# Designing a minibinder against a bacterial DUF4145 domain-containing protein

Target sequence: MTIDSFTKLYERAVDLQRLMSPFITGHLVVEFLLRKLIQIYDVSLTQHADDLKHARLISLNHNISTITDAQKDALVGINKIRNKFAHRITHEPTLADLKTLFIKCKDAFSDFTDGIEQGLSEIDGAASVDQLEEWEIHELFIQIAYDLHHVYHNRGGDIEEF

Starting binder: SERLKRLAERLVERLRSRVGDLVPPYAISSSAYYIAFTVLPEVDEGDEEAAERLAAKRADRIIERVEAKAQ

Co-folded model of the target and the binder:
Amino acid sequence: MTIDSFTKLYERAVDLQRLMSPFITGHLVVEFLLRKLIQIYDVSLTQHADDLKHARLISLNHNISTITDAQKDALVGINKIRNKFAHRITHEPTLADLKTLFIKCKDAFSDFTDGIEQGLSEIDGAASVDQLEEWEIHELFIQIAYDLHHVYHNRGGDIEEF
Amino acid sequence: SERLKRLAERLVERLRSRVGDLVPPYAISSSAYYIAFTVLPEVDEGDEEAAERLAAKRADRIIERVEAKAQ
Repeated sequence: MTIDSFTKLYERAVDLQRLMSPFITGHLVVEFLLRKLIQIYDVSLTQHADDLKHARLISLNHNISTITDAQKDALVGINKIRNKFAHRITHEPTLADLKTLFIKCKDAFSDFTDGIEQGLSEIDGAASVDQLEEWEIHELFIQIAYDLHHVYHNRGGDIEEF
Repeated sequence: SERLKRLAERLVERLRSRVGDLVPPYAISSSAYYIAFTVLPEVDEGDEEAAERLAAKRADRIIERVEAKAQ
């Protein structure tokens, strides 16, 4: 998309915020859960986990086996898309980028309430990214949160603490 | 954080009453807190009615999908 007017710049910035917002929100939720999983693995790592950046939280969780290979790859892919939004106003993920990400997440996470599958259906029906409802991205993160929270619970975490 | 917990607890009640026998308890808690987390930044501080309306709307989307899948 070529930005050749102030009107187009403003419209792009509004669309970028609309789709970027759920990635920011979901990113924070994922970070919180990844830190909790490290803490329940070894409480003495609590301060270390608080100091880790997102990518290191993913790799440490993979190393302590709270997430699978497929889940690690999906979370890395999510982080790459979030960084793409954060670094350039004139660049945004394409429908193809989002489809690839959603397929990766569908394969990696349980999707037991079908939020990821619904998002794939919406992506397939859209002509462009601006037709995609931002709540579908939130539902992707809700499905991810289900699986991470499930691991937390299975490792003895208190679901009421959450 | 107290606002977040209160809104999330009301969402837990709503979700549990409609789909509590269709999904695990951790899915109810996870959905409730995520929804509350998305709602509070989007409404004016202190406007509890707007927060409740938006939260209920988002919870109902999940409830409808869960109920449809169960059929």

The structures here are computed, so read every effect on binding as a prediction rather than a measurement.

## Trial 1

The binder's A27, in helix 2, rests against target F112 and Y146. Does A to Q at position 27 raise predicted binding?

Result: It does, and Q27 joins the running best. Glutamine keeps the same aromatic partners, which its longer side chain may cover better. Binder Y26 also gains a hydrogen bond to target H150, although the preceding loop loses touch with target F112.

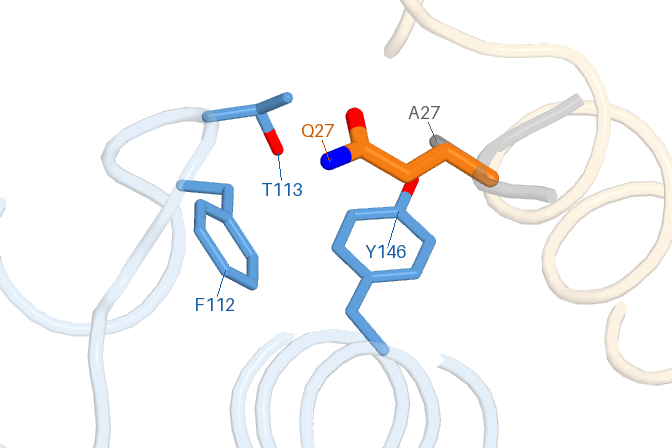
A to Q at position 27 near target F112 and Y146, with the old side chain gray, the new one orange and target residues blue. In every panel, a dashed line is a polar contact in that particular model; the description keeps to bonds found in a majority of the models.

## Trial 2

Binder Y34, in helix 2, lies against target V29, F141 and I142 and hydrogen-bonds to H138. Should Y to L at position 34 go into affinity maturation?

Result: No; it is predicted to undermine binding badly. No reliable bound arrangement emerges. Leucine is probably too short for this largely hydrophobic site, and it cannot make the hydrogen bond.

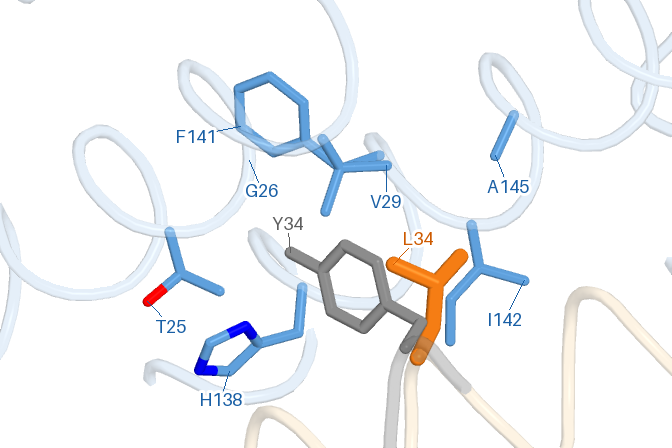
Y to L at position 34, with target V29, H138, F141 and I142.

## Trial 3

Binder S30, in helix 2, touches target Y146 and hydrogen-bonds to H149. What does S to L at position 30 mean for target engagement?

Result: Probably weaker engagement. Leucine reaches target A145 but gives up the bond to H149, and binder Y34 loses its bond to target H138. The added bulk may unsettle how the helix sits.

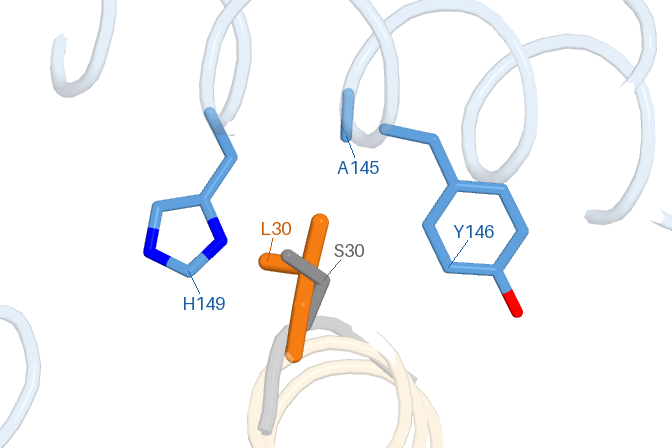
S to L at position 30, with target A145, Y146 and H149.

## Trial 4

Binder I62, in helix 3, only grazes target I142 and Y146. What happens to binding with I to L at position 62?

Result: Predicted binding gets much weaker, and the binder cannot be placed with confidence. Such light contacts do not explain this. Isoleucine's branching near the backbone may matter for the local fit.

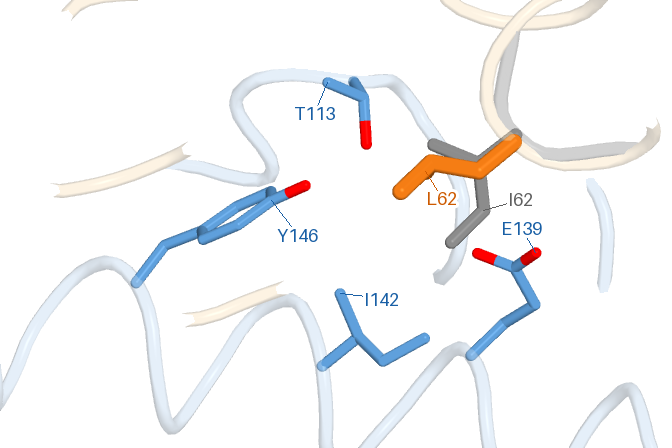
I to L at position 62, with target I142 and Y146.

## Trial 5

In binder helix 2, S30 hydrogen-bonds to target H149, Y34 occupies the site around target F141, and T38 touches target H138. How would S to Y at position 30, Y to D at position 34 and T to F at position 38 change engagement?

Result: They weaken it in the model. The binder settles differently, with Y30 reaching target I142 and F38 meeting W135. D34 still bonds to target H138 but leaves V29 and F141. That lost hydrophobic contact may contribute, though the three effects cannot be separated.

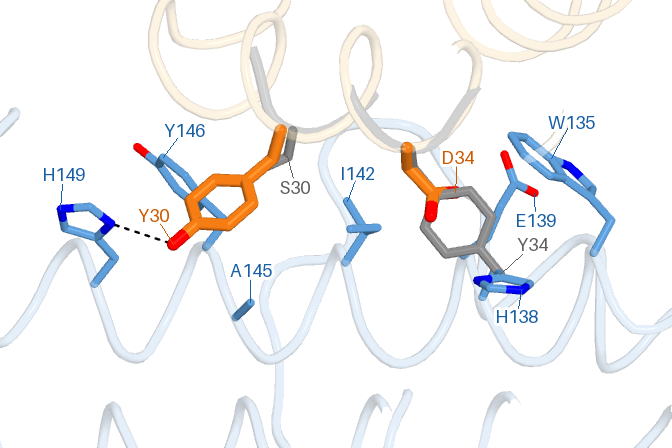
Y to D at position 34 and S to Y at position 30 near target H138, I142 and H149, with the old binder overlaid on the new pose.

## Trial 6

Binder S30 bonds to target H149, F37 in helix 2 covers target T25, L28 and V29, and I62 brushes target I142 and Y146. Is the binder improved by S to R at position 30, F to L at position 37 and I to L at position 62?

Result: It appears not; predicted binding worsens sharply, with no dependable model of the complex. L62 does similar harm alone, so little can be learned about the other two.

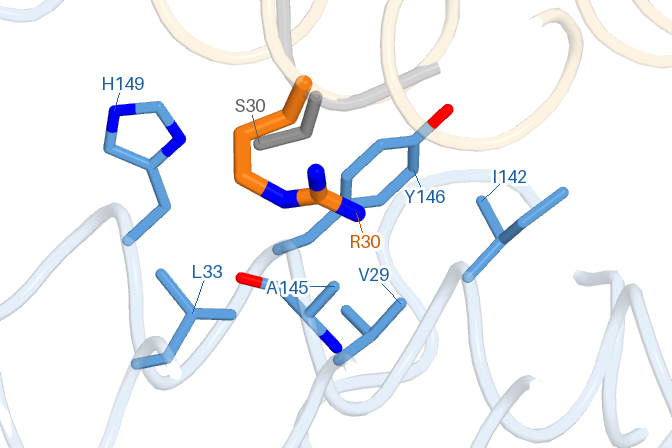
S to R at position 30 near target A145, Y146 and H149, with the variant overlaid on the earlier design's pose.

## Trial 7

Binder S30 sits beside target Y146, its hydroxyl bonded to H149. Does S to T at position 30 raise predicted binding?

Result: It does, and T30 is carried forward. Threonine keeps the hydrogen bond and also reaches target A145. Its extra methyl group likely fills a small gap without the bulk of leucine.

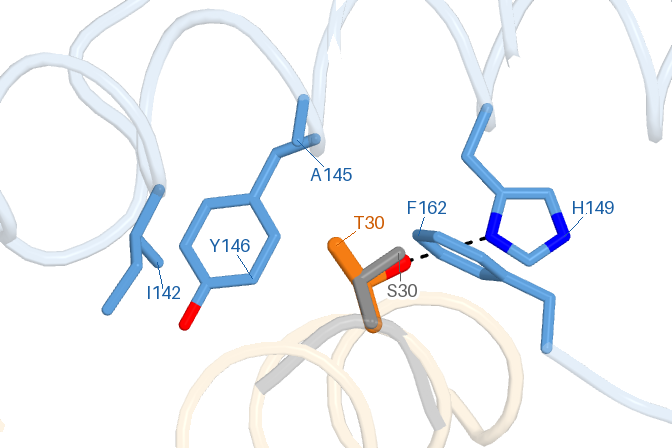
S to T at position 30, with target A145, Y146 and H149.

## Trial 8

Binder I62 now lightly skirts target T113, E139, I142 and Y146. Should I to K at position 62 go into affinity maturation?

Result: No; it seems to undermine modeled binding severely. Yet lysine hydrogen-bonds to target T113 and Y146 and forms a salt bridge with E139. Binder R65 loses its bond to the target T113 backbone, and burying a charge may be costly. Since leucine also fares badly, isoleucine's shape probably matters.

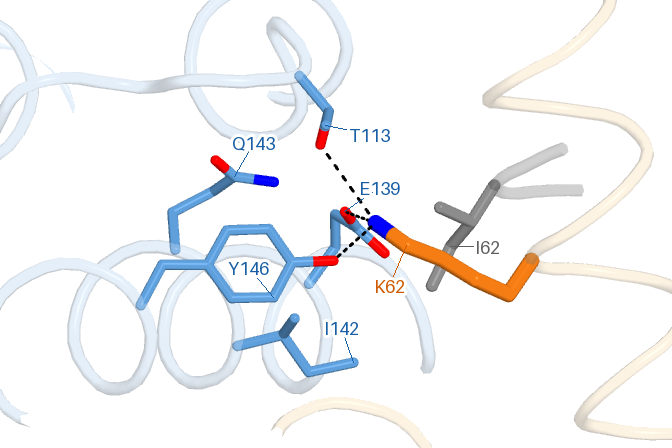
I to K at position 62, with target T113, E139 and Y146.

## Trial 9

Binder Y34 now contacts target T25 and G26 as well as V29, F141, I142 and its hydrogen-bond partner H138. What does Y to F at position 34 mean for engagement?

Result: Probably weaker engagement. The ring keeps most of its neighbors but loses target T25, G26 and the bond to H138. Only the hydroxyl is removed, so that group appears to help.

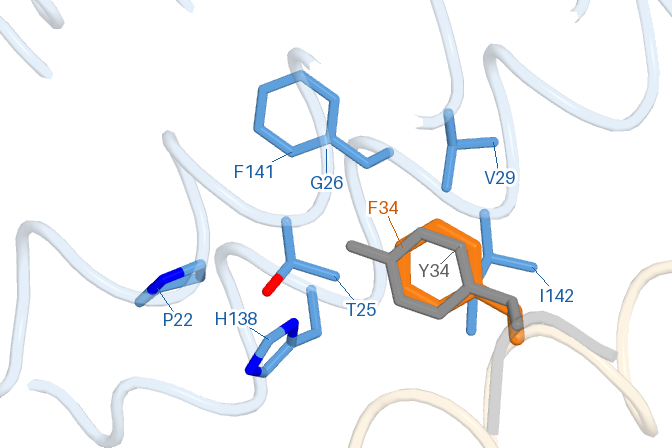
Y to F at position 34, with target T25, G26, H138 and F141.

## Trial 10

Binder Y34 combines hydrophobic contact around target F141 with a hydrogen bond to H138. What happens to binding with Y to H at position 34?

Result: It is predicted to get much weaker, and no trustworthy placement is found. Histidine can hydrogen-bond, but its smaller, more polar ring probably fills the site poorly.

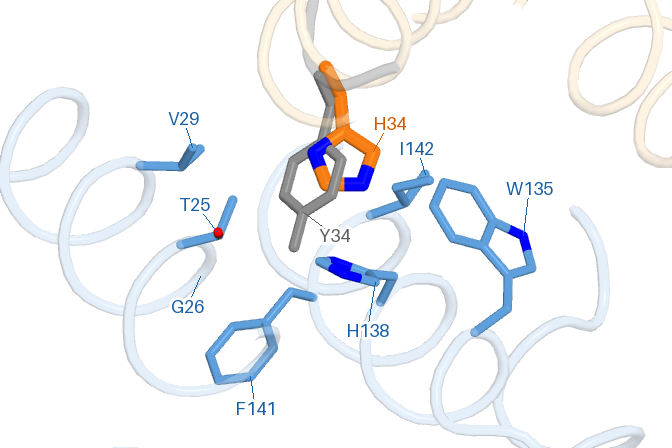
Y to H at position 34 near target V29, H138 and F141, with the variant overlaid on the earlier design's pose.

## Trial 11

Binder K69, near the end of helix 3, forms a salt bridge with target D114. How would K to R at position 69 change engagement?

Result: It leaves predicted engagement about the same, and K69 stays. Arginine keeps the salt bridge and adds a hydrogen bond to the target F112 backbone. Either positive side chain seems adequate.

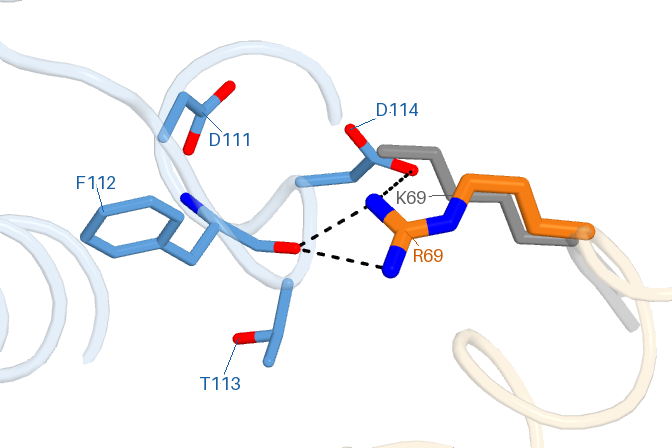
K to R at position 69, with target F112 and D114.

## Trial 12

Binder V66, in helix 3, leans on target T113. Is the binder improved by V to S at position 66?

Result: It appears not; predicted binding drops steeply. Serine hardly reaches T113, and binder I35 and T38 lose contact with target W135. Valine's nonpolar bulk may help seat the whole binder.

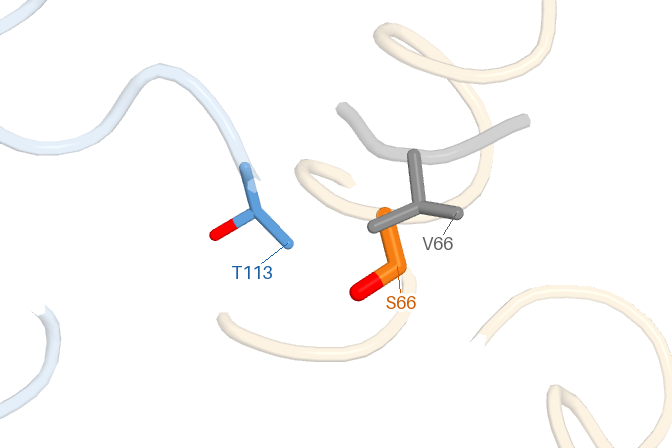
V to S at position 66, with target T113.

## Trial 13

Binder V23, in a loop, and P25, at the start of helix 2, have no lasting target partners, while Q27 meets target F112 and Y146. Do V to L at position 23, P to E at position 25 and Q to A at position 27 raise predicted binding?

Result: They don't; it is about flat, and none is kept. L23 and binder P24 reach target F112, E25 finds no partner, and A27 keeps glutamine's neighbors. The loop contacts may offset the smaller residue at 27.

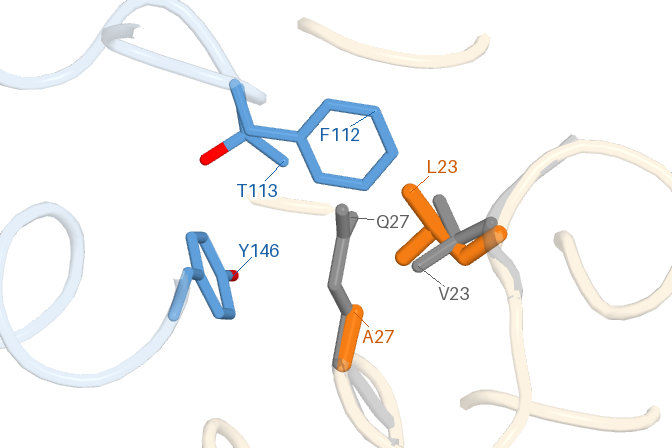
Q to A at position 27 and V to L at position 23, with target F112 and Y146.

## Trial 14

Binder E9, in helix 1, makes no consistent target contact. Y26, in helix 2, lies along target H149 and H150, and Q27 meets F112 and Y146. Should E to K at position 9, Y to V at position 26 and Q to A at position 27 go into affinity maturation?

Result: They are optional; predicted binding seems little affected, and the running best stands. K9 forms a salt bridge with target E160, V26 adds target Y146, H153 and I159, and A27 keeps the same partners. Binder Y34 loses target T25 and G26, so gains and losses may cancel.

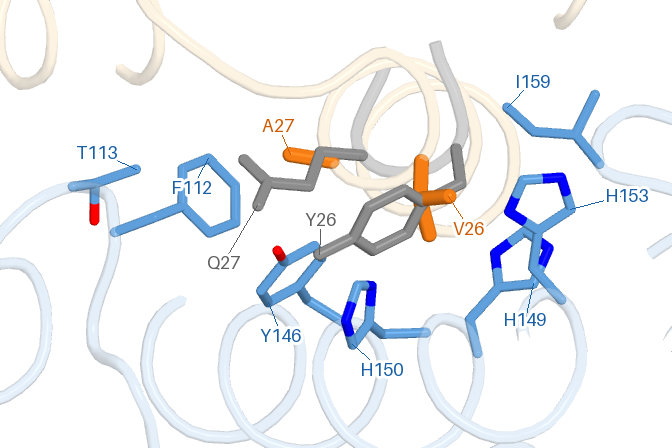
Y to V at position 26 and Q to A at position 27, with target F112, Y146, H150 and I159.

## Trial 15

In binder helix 2, Y26 touches target H149 and H150, T30 bonds to H149, and Y33 lies against target E161 and F162. What do Y to G at position 26, T to V at position 30 and Y to L at position 33 mean for engagement?

Result: Probably weaker engagement. G26 scarcely meets the target, V30 stays in place without the hydrogen bond, and L33 loses tyrosine's partners. Any of these losses could contribute.

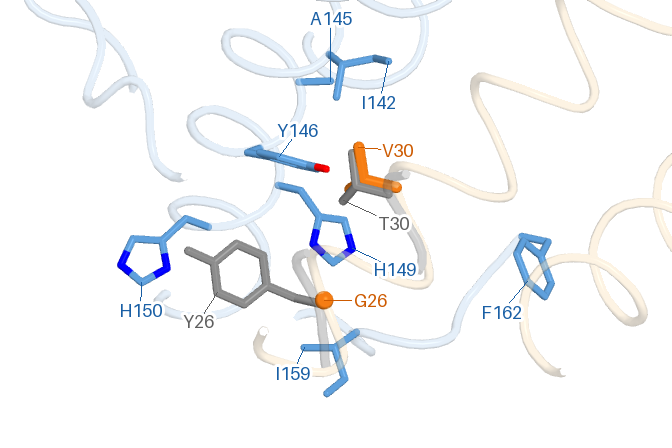
T to V at position 30 and Y to G at position 26, with target Y146, H149 and H150.

## Trial 16

Binder Y26 touches target H149 and H150, and F37 covers target T25, L28 and V29. R65, in helix 3, bonds to the target T113 backbone and forms a salt bridge with E139. What happens with Y to F at position 26, F to W at position 37 and R to Y at position 65?

Result: Predicted binding gets far weaker, and the complex cannot be modeled reliably. Losing arginine's charge or crowding in a tryptophan could be responsible, but neither is tested alone.

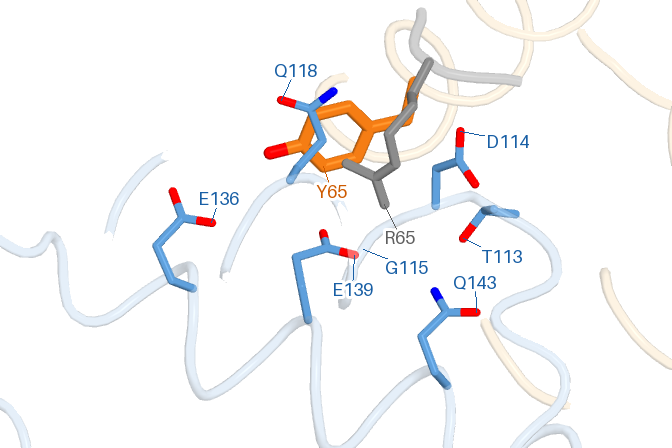
R to Y at position 65, with target T113, D114 and E139.

## Trial 17

Binder Y26 meets target H149 and H150, Q27 meets F112 and Y146, and P41 in helix 2 has no regular partner. How would Y to V at position 26, Q to V at position 27 and P to L at position 41 change engagement?

Result: They strengthen predicted engagement, and all three enter the running best. V26 adds target I159, V27 keeps both aromatic partners, and L41 just brushes target T25. Binder S29 gains a hydrogen bond to the I159 backbone. Compact valines may let the helix nestle closer, but the credit belongs to the set.

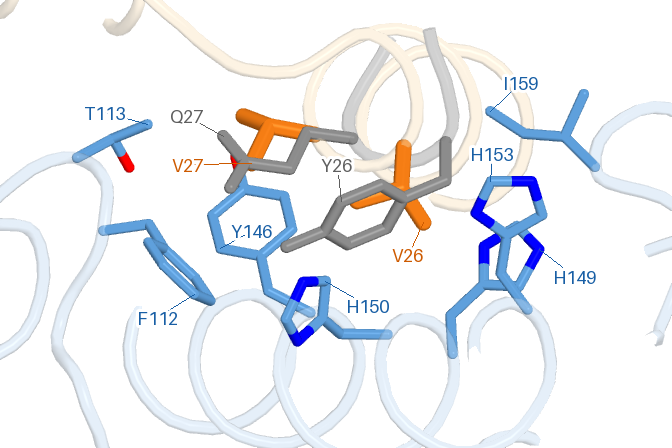
Y to V at position 26 and Q to V at position 27, with target F112, Y146, H150 and I159.

## Trial 18

Binder I35 in helix 2 and R58 in helix 3 both touch target W135, and K69 pairs with target D114. Is the binder improved by I to P at position 35, R to K at position 58 and K to R at position 69?

Result: It appears not; predicted binding worsens greatly, with no credible bound structure. R69 is tolerated alone in trial 11. A helix-breaking proline is the likeliest cause, though K58 may contribute.

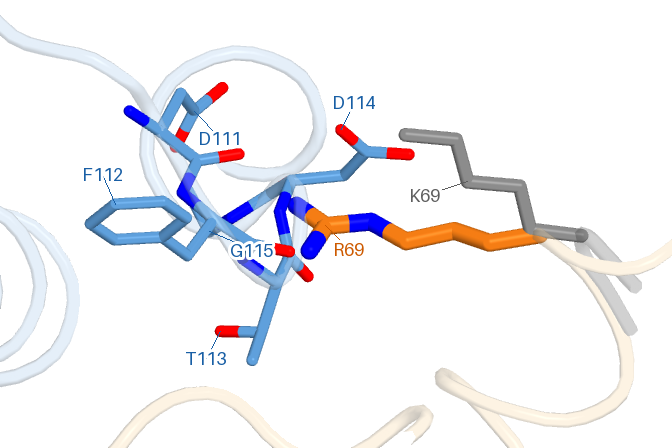
K to R at position 69 near target F112 and D114, with the variant overlaid on the earlier design's pose.

## Trial 19

Binder V23 has no stable target contact, V26 touches target H149, H150 and I159, and V27 meets F112 and Y146. Do V to L at position 23, V to P at position 26 and V to A at position 27 raise predicted binding?

Result: They don't; they lower it greatly. L23 reaches target F112 and A27 keeps valine's partners, but P26 trades target H149 and H150 for H153. L23 and A27 appear without harm in trial 13, so suspicion falls on proline, though the background differs.

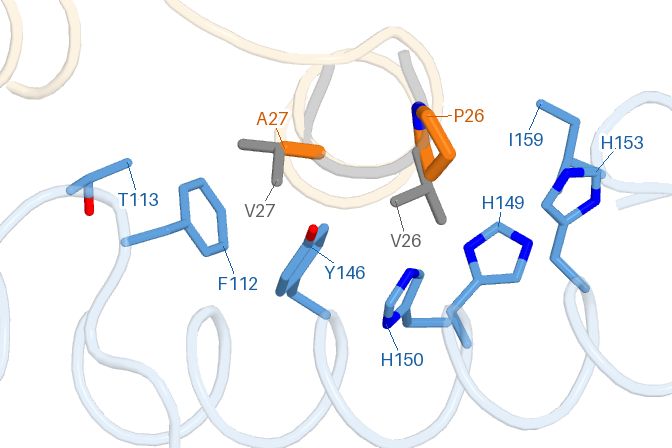
V to P at position 26 and V to A at position 27, with target F112, Y146, H149, H150 and H153.

## The final design

The best design comes from trial 17 and is predicted to bind far better than the start. It differs by V26, V27, T30 and L41.

Final binder: SERLKRLAERLVERLRSRVGDLVPPVVISTSAYYIAFTVLLEVDEGDEEAAERLAAKRADRIIERVEAKAQ

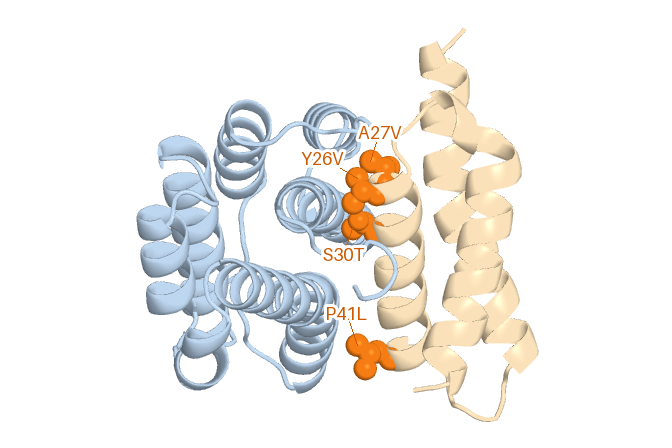
The final complex, with the target pale blue, the binder pale orange and side chains that differ from the start as orange spheres.

## What this target wants

The predictions favor an interface carried by binder helices 2 and 3. In helix 2, they favor tyrosine at 34, with its ring against target V29, F141 and I142 and its hydroxyl bonded to H138. Position 30 suits a small hydroxyl-bearing residue, preferably threonine, facing target A145 and H149. Valines at 26 and 27, introduced together with L41, fit beside target H150, I159, F112 and Y146. Binder Y33, I35 and F37 add hydrophobic contact, though none is tested alone.

In helix 3, the predictions favor I62 and V66 beside target T113, and lysine or arginine at 69 opposite target D114. Binder R61 and R65 keep salt bridges to target E133 and E139.

The models argue against replacing Y34 or I62, putting bulky residues at 30, or shrinking V66 to serine. Prolines at 26 or 35 are also suspect. Extra hydrogen bonds and salt bridges do not by themselves ensure better predicted binding.